Substitutions in a nanobody against an actinomycete methyltransferase

The surface this nanobody covers is made of a helix, a neighbouring strand and the loops around them, and it mixes charged and nonpolar side chains. It belongs to a methyltransferase from Actinomycetes, of which the sequence here may be a single domain.

Target sequence: MYIGTIRPVETSTIDLTGHSLAEITEQAEAATPPGFRLVSAPVRMIKGSTELTATATFRRYDGSRDIEADDRAALHALVPEGWQLVSIRKL

Starting nanobody: QVQLVESGGGLVQAGGSLRLSCAASGFTDNNYIAYWYRQAPGKEREWVAAIGSLGRVTRYADSVKGRFTISRDNAKNTVYLQMNSLKPEDTAVYYCNVLQLIPGGPPEDYWGQGTQVTVSA

A model of the two together, with the target as the first chain:
């Protein structure tokens, strides 16, 4: 018996501009949508400027639920469209 | 290397308060987002609070808003969670988590080992 945890697949992306990593980091956290968490924010310098830019990507971290099946292949087949399997455990 | 060590957990009666600390070592600066997560027995880990690198932006899960306060002392590289009006449902292992942005590279994600908080009726 296998238990899989599934979560809705949802991402959000926003572009940020600031004068320091600290400012970019503050902006990213301020812009985080409810139920989401920052997962990426590649930081680059703006050509000809001391300003930094970043593309912040957020991913949903809530709304998880469990599914169960007799084997891993059956478990994967039960994952609904728009959801992802985020962990598996055997009972 | 980088380490996060939580402390301040314990047993407290409902309505009581605790202050958790997360000592961050091995960082060369304070340019990281800090989070608190918690995990109750039989449940998945859930987000509790977040604080930006400058300490100006804070966010809270609805279940703790108004009762918990996240803060940081960047001179000490320490993050705090003040927990007031504690309820039995706040019983969990509390984890410190840090996300550090790296110019030109992927972000670095660090976790502490956790500290137990138990709230008795």

All structures and binding effects described here are predicted by computation, and none is measured in a laboratory. Each step alters the best design so far and is compared with it, a higher rank meaning better predicted binding. Substitutions are always in the binder, either in its three binding loops (CDR1, CDR2 and CDR3) or near them. Residues are numbered sequentially along each chain, without an antibody numbering scheme.

1. Problem: What happens when CDR3 takes Leu99 to Lys and Pro103 to Arg?

Solution: The variant ranks far lower. Leu99 originally rests against target Leu38, and Pro103 against target Leu21. With positive charges at both nonpolar contacts, no reliable binding pose emerges. This step alone cannot say which substitution is responsible.

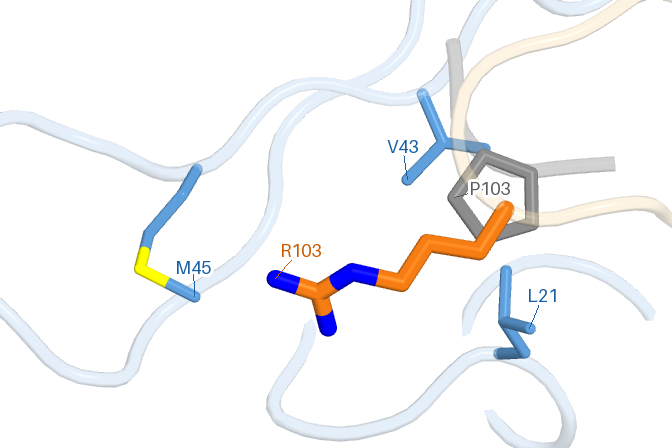
Pro103 to Arg, overlaid on the earlier pose, with the old side chain gray, the new one orange and target Leu21, Val43 and Met45 blue. The close-ups each come from a single predicted structure, whose polar contacts are dashed; the text counts only contacts that most of the models share.

2. Problem: How do Ser53 to Lys and Leu54 to Asn fare in CDR2?

Solution: They rank much lower. Ser53 hydrogen-bonds to the backbone of target Ala22 and touches Thr25, while Leu54 lies against the target's Ala22 and Glu26. The variant has no dependable pose. A long lysine may crowd the helix, and asparagine offers less nonpolar surface, but the effects are not separated.

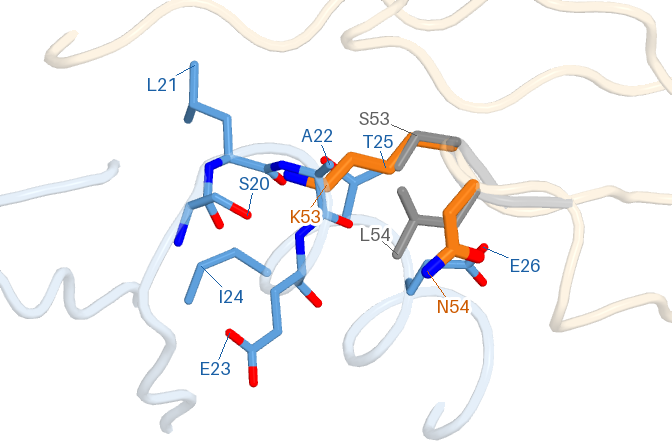
Ser53 to Lys and Leu54 to Asn, overlaid on the earlier pose beside target Ala22, Thr25 and Glu26.

3. Problem: What does Leu99 to Lys do by itself?

Solution: The rank falls sharply. The nonpolar contact with target Leu38 gives way to an uncertain pose, so this substitution is enough for a loss like that of step 1. Lysine probably pays to bury its charge, and target Arg37 nearby may repel it.

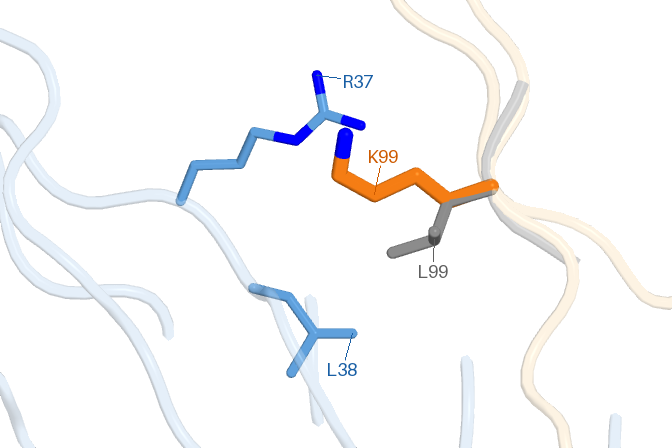
Leu99 to Lys, overlaid on the earlier pose near target Arg37 and Leu38.

4. Problem: Further along CDR3, what is the effect of Leu101 to Asp?

Solution: This design ranks far lower. Leu101 reaches both Thr25 on the target's helix and Ala41 just past its strand. With aspartate, the binder cannot be placed reliably. A short, charged side chain likely gives up water here without finding a compensating partner.

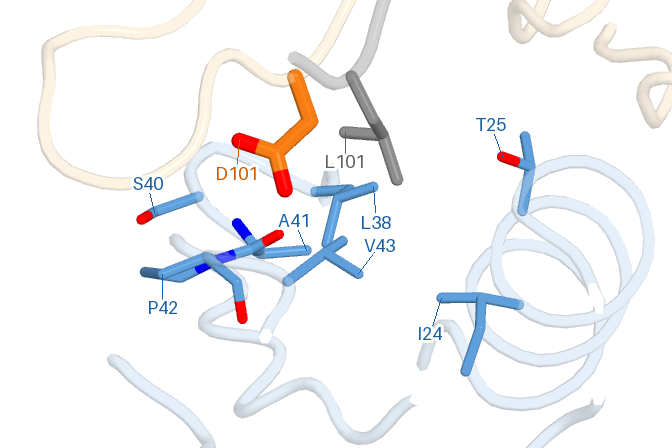
Leu101 to Asp, overlaid on the earlier pose among target Ile24, Thr25, Leu38 and Ala41.

5. Problem: What follows from Tyr35 to Asp in CDR1 together with Leu101 to Ile?

Solution: A much lower rank follows, with no trustworthy pose. Tyr35 lays its ring against target Arg37, and aspartate, though opposite in charge to arginine, lacks that broad face. Isoleucine stays nonpolar but branches closer to the backbone, which could alter the fit against target Thr25 and Ala41. Either may matter.

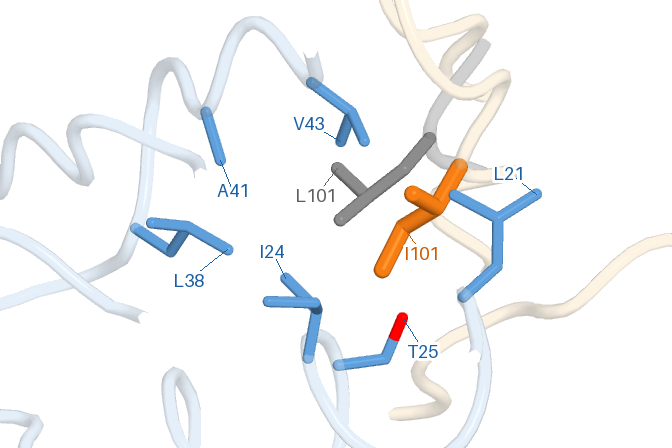
Leu101 to Ile, overlaid on the earlier pose near target Leu21, Thr25 and Ala41.

6. Problem: How does the binder respond to Tyr35 to Glu, Gly55 to Thr and Leu99 to Arg, one in each loop?

Solution: It ranks lower. Charges replace the ring on target Arg37 and the leucine on target Leu38, and threonine adds bulk where Gly55 only grazes target Glu26. The resulting pose is too uncertain to read, and no one substitution can be singled out.

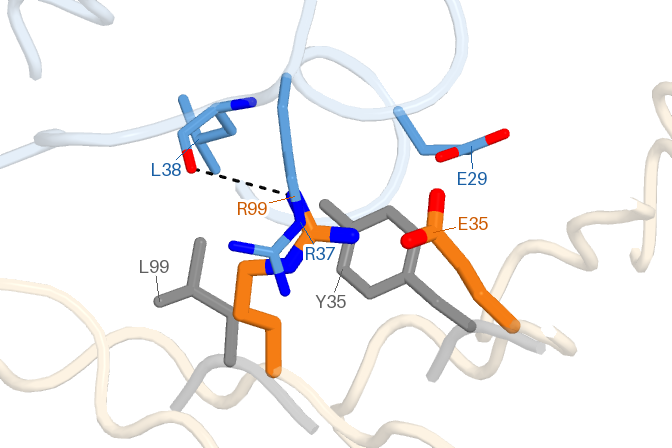
Leu99 to Arg and Tyr35 to Glu, with target Glu29, Arg37 and Leu38.

7. Problem: Where do Asn31 to Asp in CDR1, Leu54 to Thr and Asp109 to Ser in CDR3 leave the design?

Solution: They leave it ranked lower, without a settled pose. Asn31 touches target Leu21 and Ala22 and hydrogen-bonds to the latter's backbone. Leu54 covers part of the same helix, and Asp109 forms a salt bridge with target Arg37. Serine cannot keep that charge pairing, one of several possible costs.

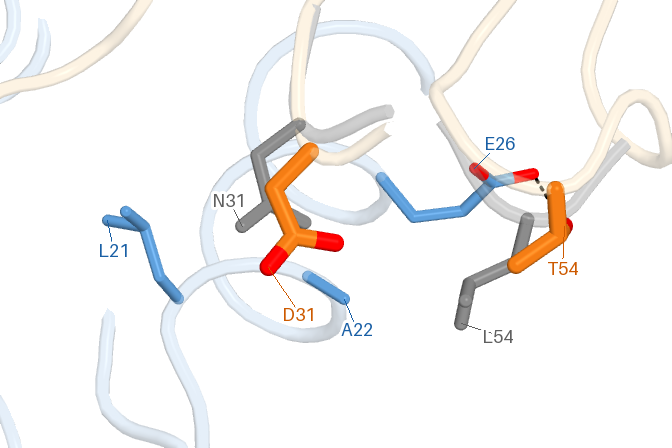
Asn31 to Asp and Leu54 to Thr, with target Leu21, Ala22 and Glu26.

8. Problem: What about Asn31 to Met alone?

Solution: The rank is about the same. Methionine keeps the contacts with target Leu21 and Ala22 but loses the hydrogen bond. Elsewhere, binder Ser53 gains a hydrogen bond to target Thr25, and binder Leu101 reaches target Leu21. These changes may offset one another. The starting nanobody remains the best design so far.

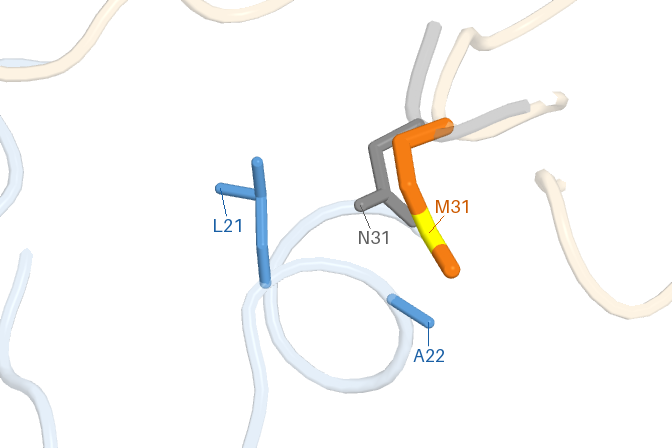
Asn31 to Met beside target Leu21 and Ala22.

9. Problem: What comes of Gly52 to Arg in CDR2 with Leu99 to Arg?

Solution: The pair ranks far lower, and the binder's placement becomes unreliable. Gly52 only brushes target Glu26 and Glu29. Arginine could in principle pair with those acids, but may not fit where glycine sits. The variant also puts a positive charge by target Leu38, as in step 3, which could explain the loss.

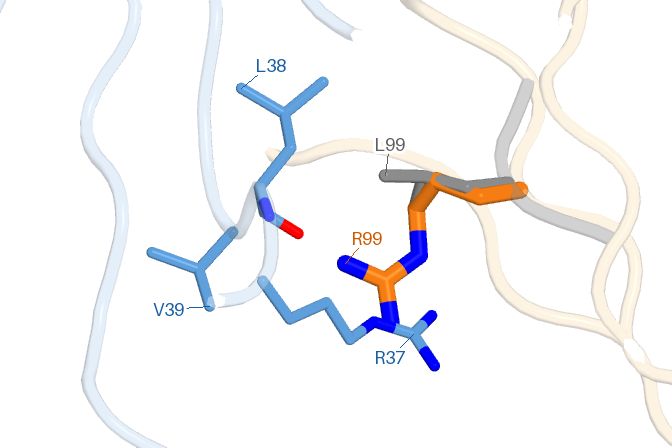
Leu99 to Arg, overlaid on the earlier pose near target Arg37, Leu38 and Val39.

10. Problem: How do Arg59 to Glu in CDR2 and Asn97 to Thr in CDR3 compare?

Solution: Together they rank lower. Arg59 touches target Thr32 and forms a salt bridge with target Glu29, while Asn97 hydrogen-bonds to target Arg37. Glutamate reverses the charge, and threonine may be too short for the hydrogen bond. With no clear pose, the cause stays open.

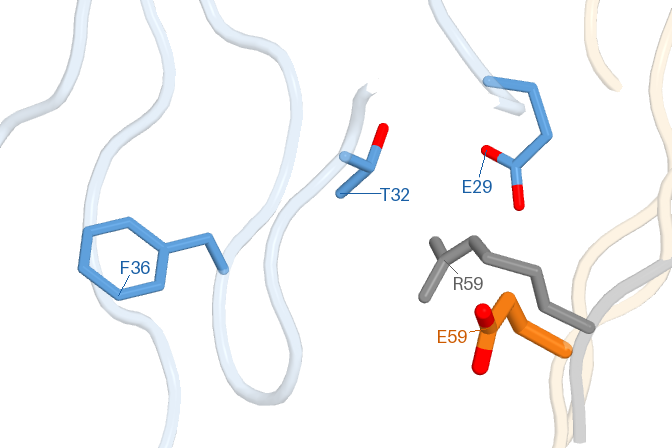
Arg59 to Glu, with target Glu29, Thr32 and Phe36.

11. Problem: What is the result of Asn31 to Leu with Val57 to Lys in CDR2?

Solution: The result ranks much lower and has no reliable pose. Asn31 meets the start of the target's helix. Val57 nestles against the target's Glu26, Glu29 and Ala30, and its backbone hydrogen-bonds to Glu26. Since position 31 tolerates methionine, losing the compact valine is a plausible cause, though it is not tested alone.

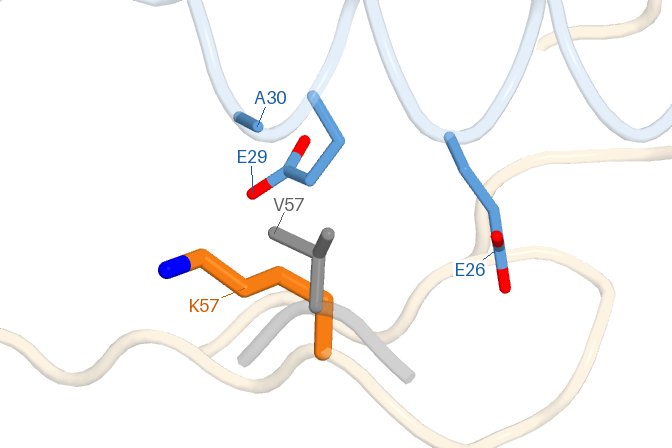
Val57 to Lys beside target Glu26, Glu29 and Ala30.

12. Problem: What does Pro103 to Arg do by itself?

Solution: It ranks higher and is carried forward in the best design so far. Arginine keeps proline's contact with target Leu21 and extends to target Val43, while binder Ser53 gains a hydrogen bond to the backbone of target Glu26. The arginine's hydrocarbon stem probably covers nonpolar surface while its charged tip stays in water. In step 1, Lys99 evidently masks this benefit.

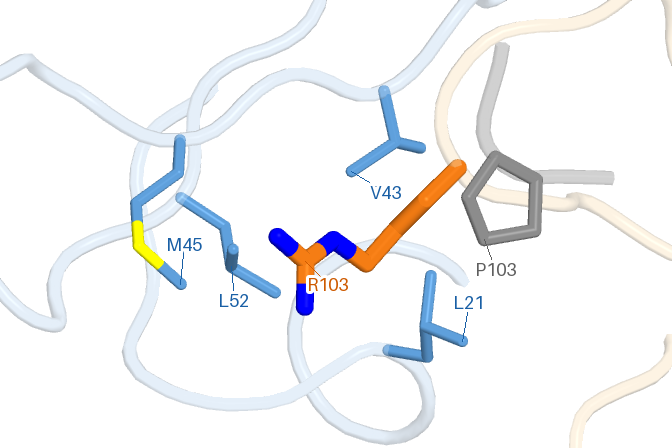
Pro103 to Arg, with target Leu21, Val43, Met45 and Leu52.

13. Problem: How do Asn31 to Gln and Tyr32 to Trp in CDR1 fare with Asp109 to Val?

Solution: The rank drops steeply. Asn31 sits on target Leu21 and Ala22, Tyr32 skims target Thr25, and Asp109 pairs with target Arg37. No convincing pose remains. As in step 7, the salt bridge is removed, but the larger CDR1 side chains could also be at fault.

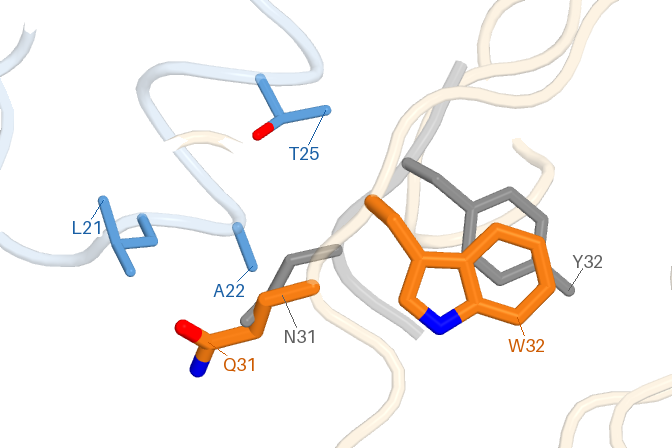
Asn31 to Gln and Tyr32 to Trp, with target Leu21, Ala22 and Thr25.

14. Problem: What happens with Ile33 to His in CDR1?

Solution: The design ranks far lower. Ile33 lies against Thr25 and Glu29 on the target's helix, and histidine leaves the pose in doubt. Its polar ring probably lacks suitable hydrogen-bond partners in a spot that isoleucine fills with hydrocarbon.

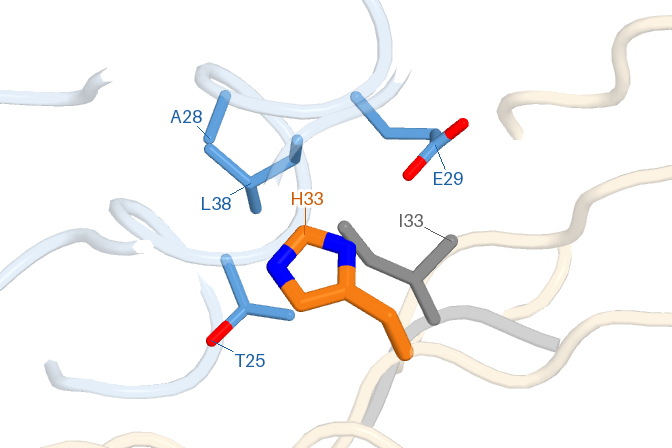
Ile33 to His among target Thr25, Ala28, Glu29 and Leu38.

15. Problem: What is the effect of Arg59 to Asp with Gly104 to Leu in CDR3?

Solution: This variant ranks higher, and both substitutions join the best design so far. Position 59 trades its salt bridge with target Glu29 for a hydrogen bond to the backbone of target Gly35. Leu104 only grazes target Val43, with which glycine made a backbone hydrogen bond. The binder's framework residues Tyr37 and Trp47 gain contacts with target Tyr61 and Gly35, respectively. Binder Ser53 gains a backbone hydrogen bond to target Glu29, while it and Asn31 lose their bonds to target Ala22. The binder seems to settle differently, and neither substitution can take sole credit.

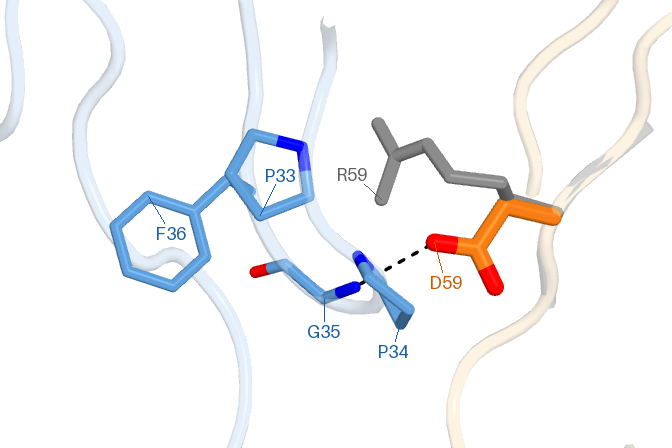
Arg59 to Asp near target Pro34, Gly35 and Phe36, with the old binder overlaid on the new pose.

16. Problem: Within CDR1, what do Asp29 to Ser and Ile33 to Phe produce?

Solution: They produce a far lower rank. Binder position 29 has no steady target contact before or after. Phe33 keeps isoleucine's contacts with target Thr25 and Glu29 and adds target Ala28 and Leu38. These contacts do not explain the drop.

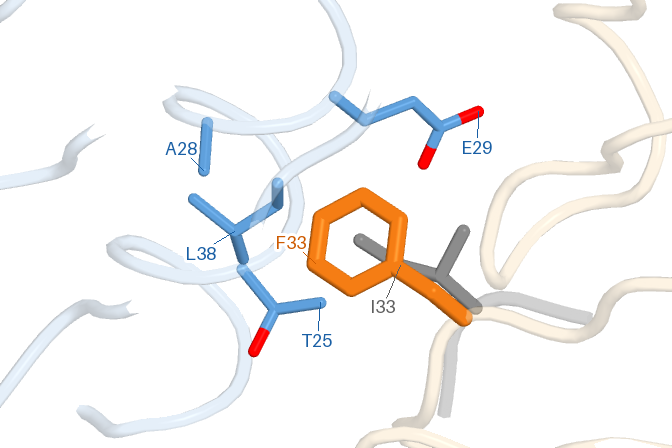
Ile33 to Phe, with target Thr25, Ala28, Glu29 and Leu38.

17. Problem: How does the current design take Leu99 to Lys with Arg103 to Pro?

Solution: It ranks much lower and has no dependable pose. Arg103 by now only lightly touches a target patch that includes Leu21, Val43 and Leu52. Restoring proline reverses step 12, and lysine again replaces the leucine on target Leu38. Both plausibly contribute.

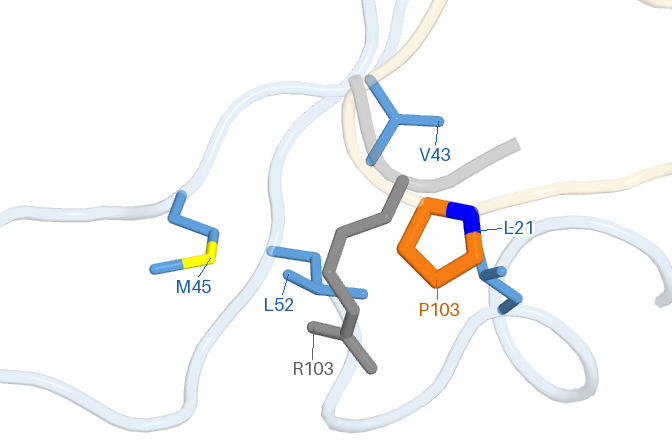
Arg103 to Pro, overlaid on the earlier pose near target Leu21, Val43, Met45 and Leu52.

18. Problem: What does Ile33 to Phe do by itself?

Solution: It ranks lower, though less severely than in step 16. The ring again adds contacts with target Ala28 and Leu38, but binder Trp47 loses touch with target Gly35. The extra bulk may shift the binder when its neighbours are unchanged. The steeper fall with Ser29 suggests that binder Asp29 helps indirectly, perhaps by shaping the loop.

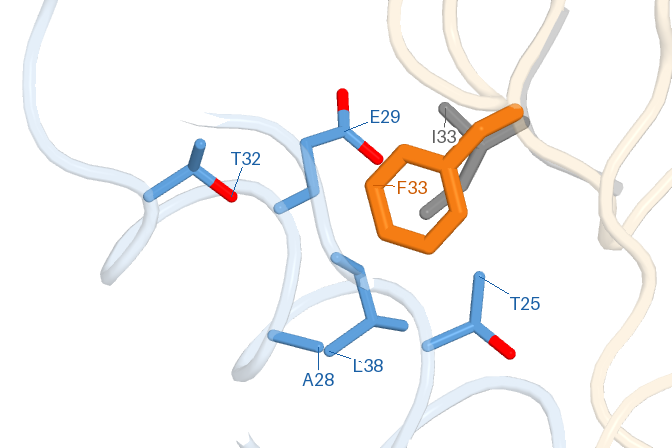
Ile33 to Phe, with target Thr25, Ala28, Glu29, Thr32 and Leu38.

19. Problem: What happens when Asn31 to Tyr, Ile33 to Phe and Leu54 to Phe come together?

Solution: The combination ranks higher, and all three are kept. Tyr31 extends asparagine's contact with target Ala22 to Leu21 and Thr25. Phe33 leaves target Thr25 and sits on Ala28, Glu29 and Leu38. Phe54 spreads from target Glu26 to Thr25 and Glu29, and its backbone hydrogen-bonds to Glu29. New hydrogen bonds join binder Tyr35 to the backbone of target Leu38 and the backbone of binder Gly55 to target Glu29, and binder Arg56 forms a salt bridge with target Glu26. Some contacts go, including binder Tyr37 on target Tyr61 and binder Leu101 on target Ile24. The rings may fit as a set, or the other two may outweigh a cost from Phe33.

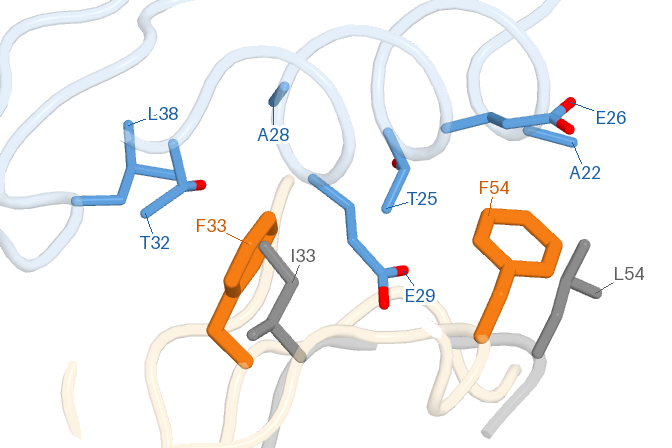
Ile33 to Phe and Leu54 to Phe, with target Thr25, Glu26, Ala28, Glu29 and Leu38.

The design from step 19 is the best overall. It carries Asn31 to Tyr, Ile33 to Phe, Leu54 to Phe, Arg59 to Asp, Pro103 to Arg and Gly104 to Leu. It ranks far higher than the start, and its predicted interface is moderately confident.

Final nanobody: QVQLVESGGGLVQAGGSLRLSCAASGFTDNYYFAYWYRQAPGKEREWVAAIGSFGRVTDYADSVKGRFTISRDNAKNTVYLQMNSLKPEDTAVYYCNVLQLIRLGPPEDYWGQGTQVTVSA

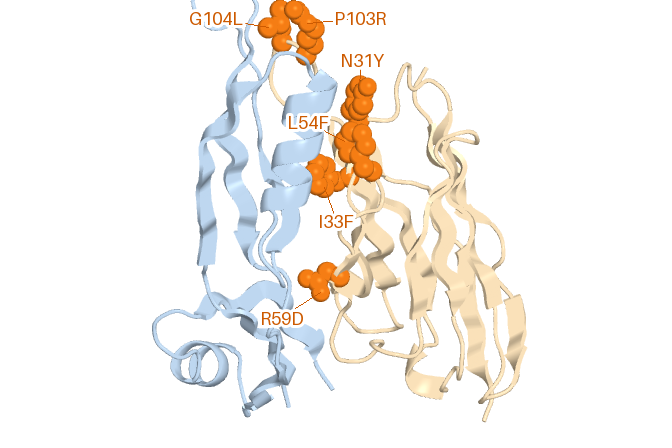
The whole final complex, with the target pale blue, the binder pale orange and the side chains that differ from the start as orange spheres.

On the target's helix, the predictions favor broad nonpolar cover, supplied by aromatic rings at binder positions 31, 33 and 54 when introduced together. Target Glu29 takes hydrogen bonds from the backbone of binder residues 53 to 57, and target Glu26 pairs with binder Arg56. Beyond the helix, the short Asp59 hydrogen-bonds to target Gly35 and Tyr61, and binder Trp47 rests on Tyr61.

Along the target's strand, the predictions favor keeping binder Leu99 against Leu38 and Val39, with Leu101 nearby on the helix at Thr25. Target Arg37 is met by the ring of binder Tyr35 and by hydrogen bonds from binder Tyr37 and Asn97, though none of these is tested alone. At the tip of CDR3, long side chains suit the surface, with Arg103 on target Leu52 and Leu104 on target Arg44 and Met45.

The clearest things to avoid in the binder are lysine at 99, aspartate at 101, histidine at 33, and phenylalanine at 33 without its accompanying substitutions. The predictions favor covering this target's nonpolar patches with side chains that fit together, and keeping charges where they can reach a partner or water.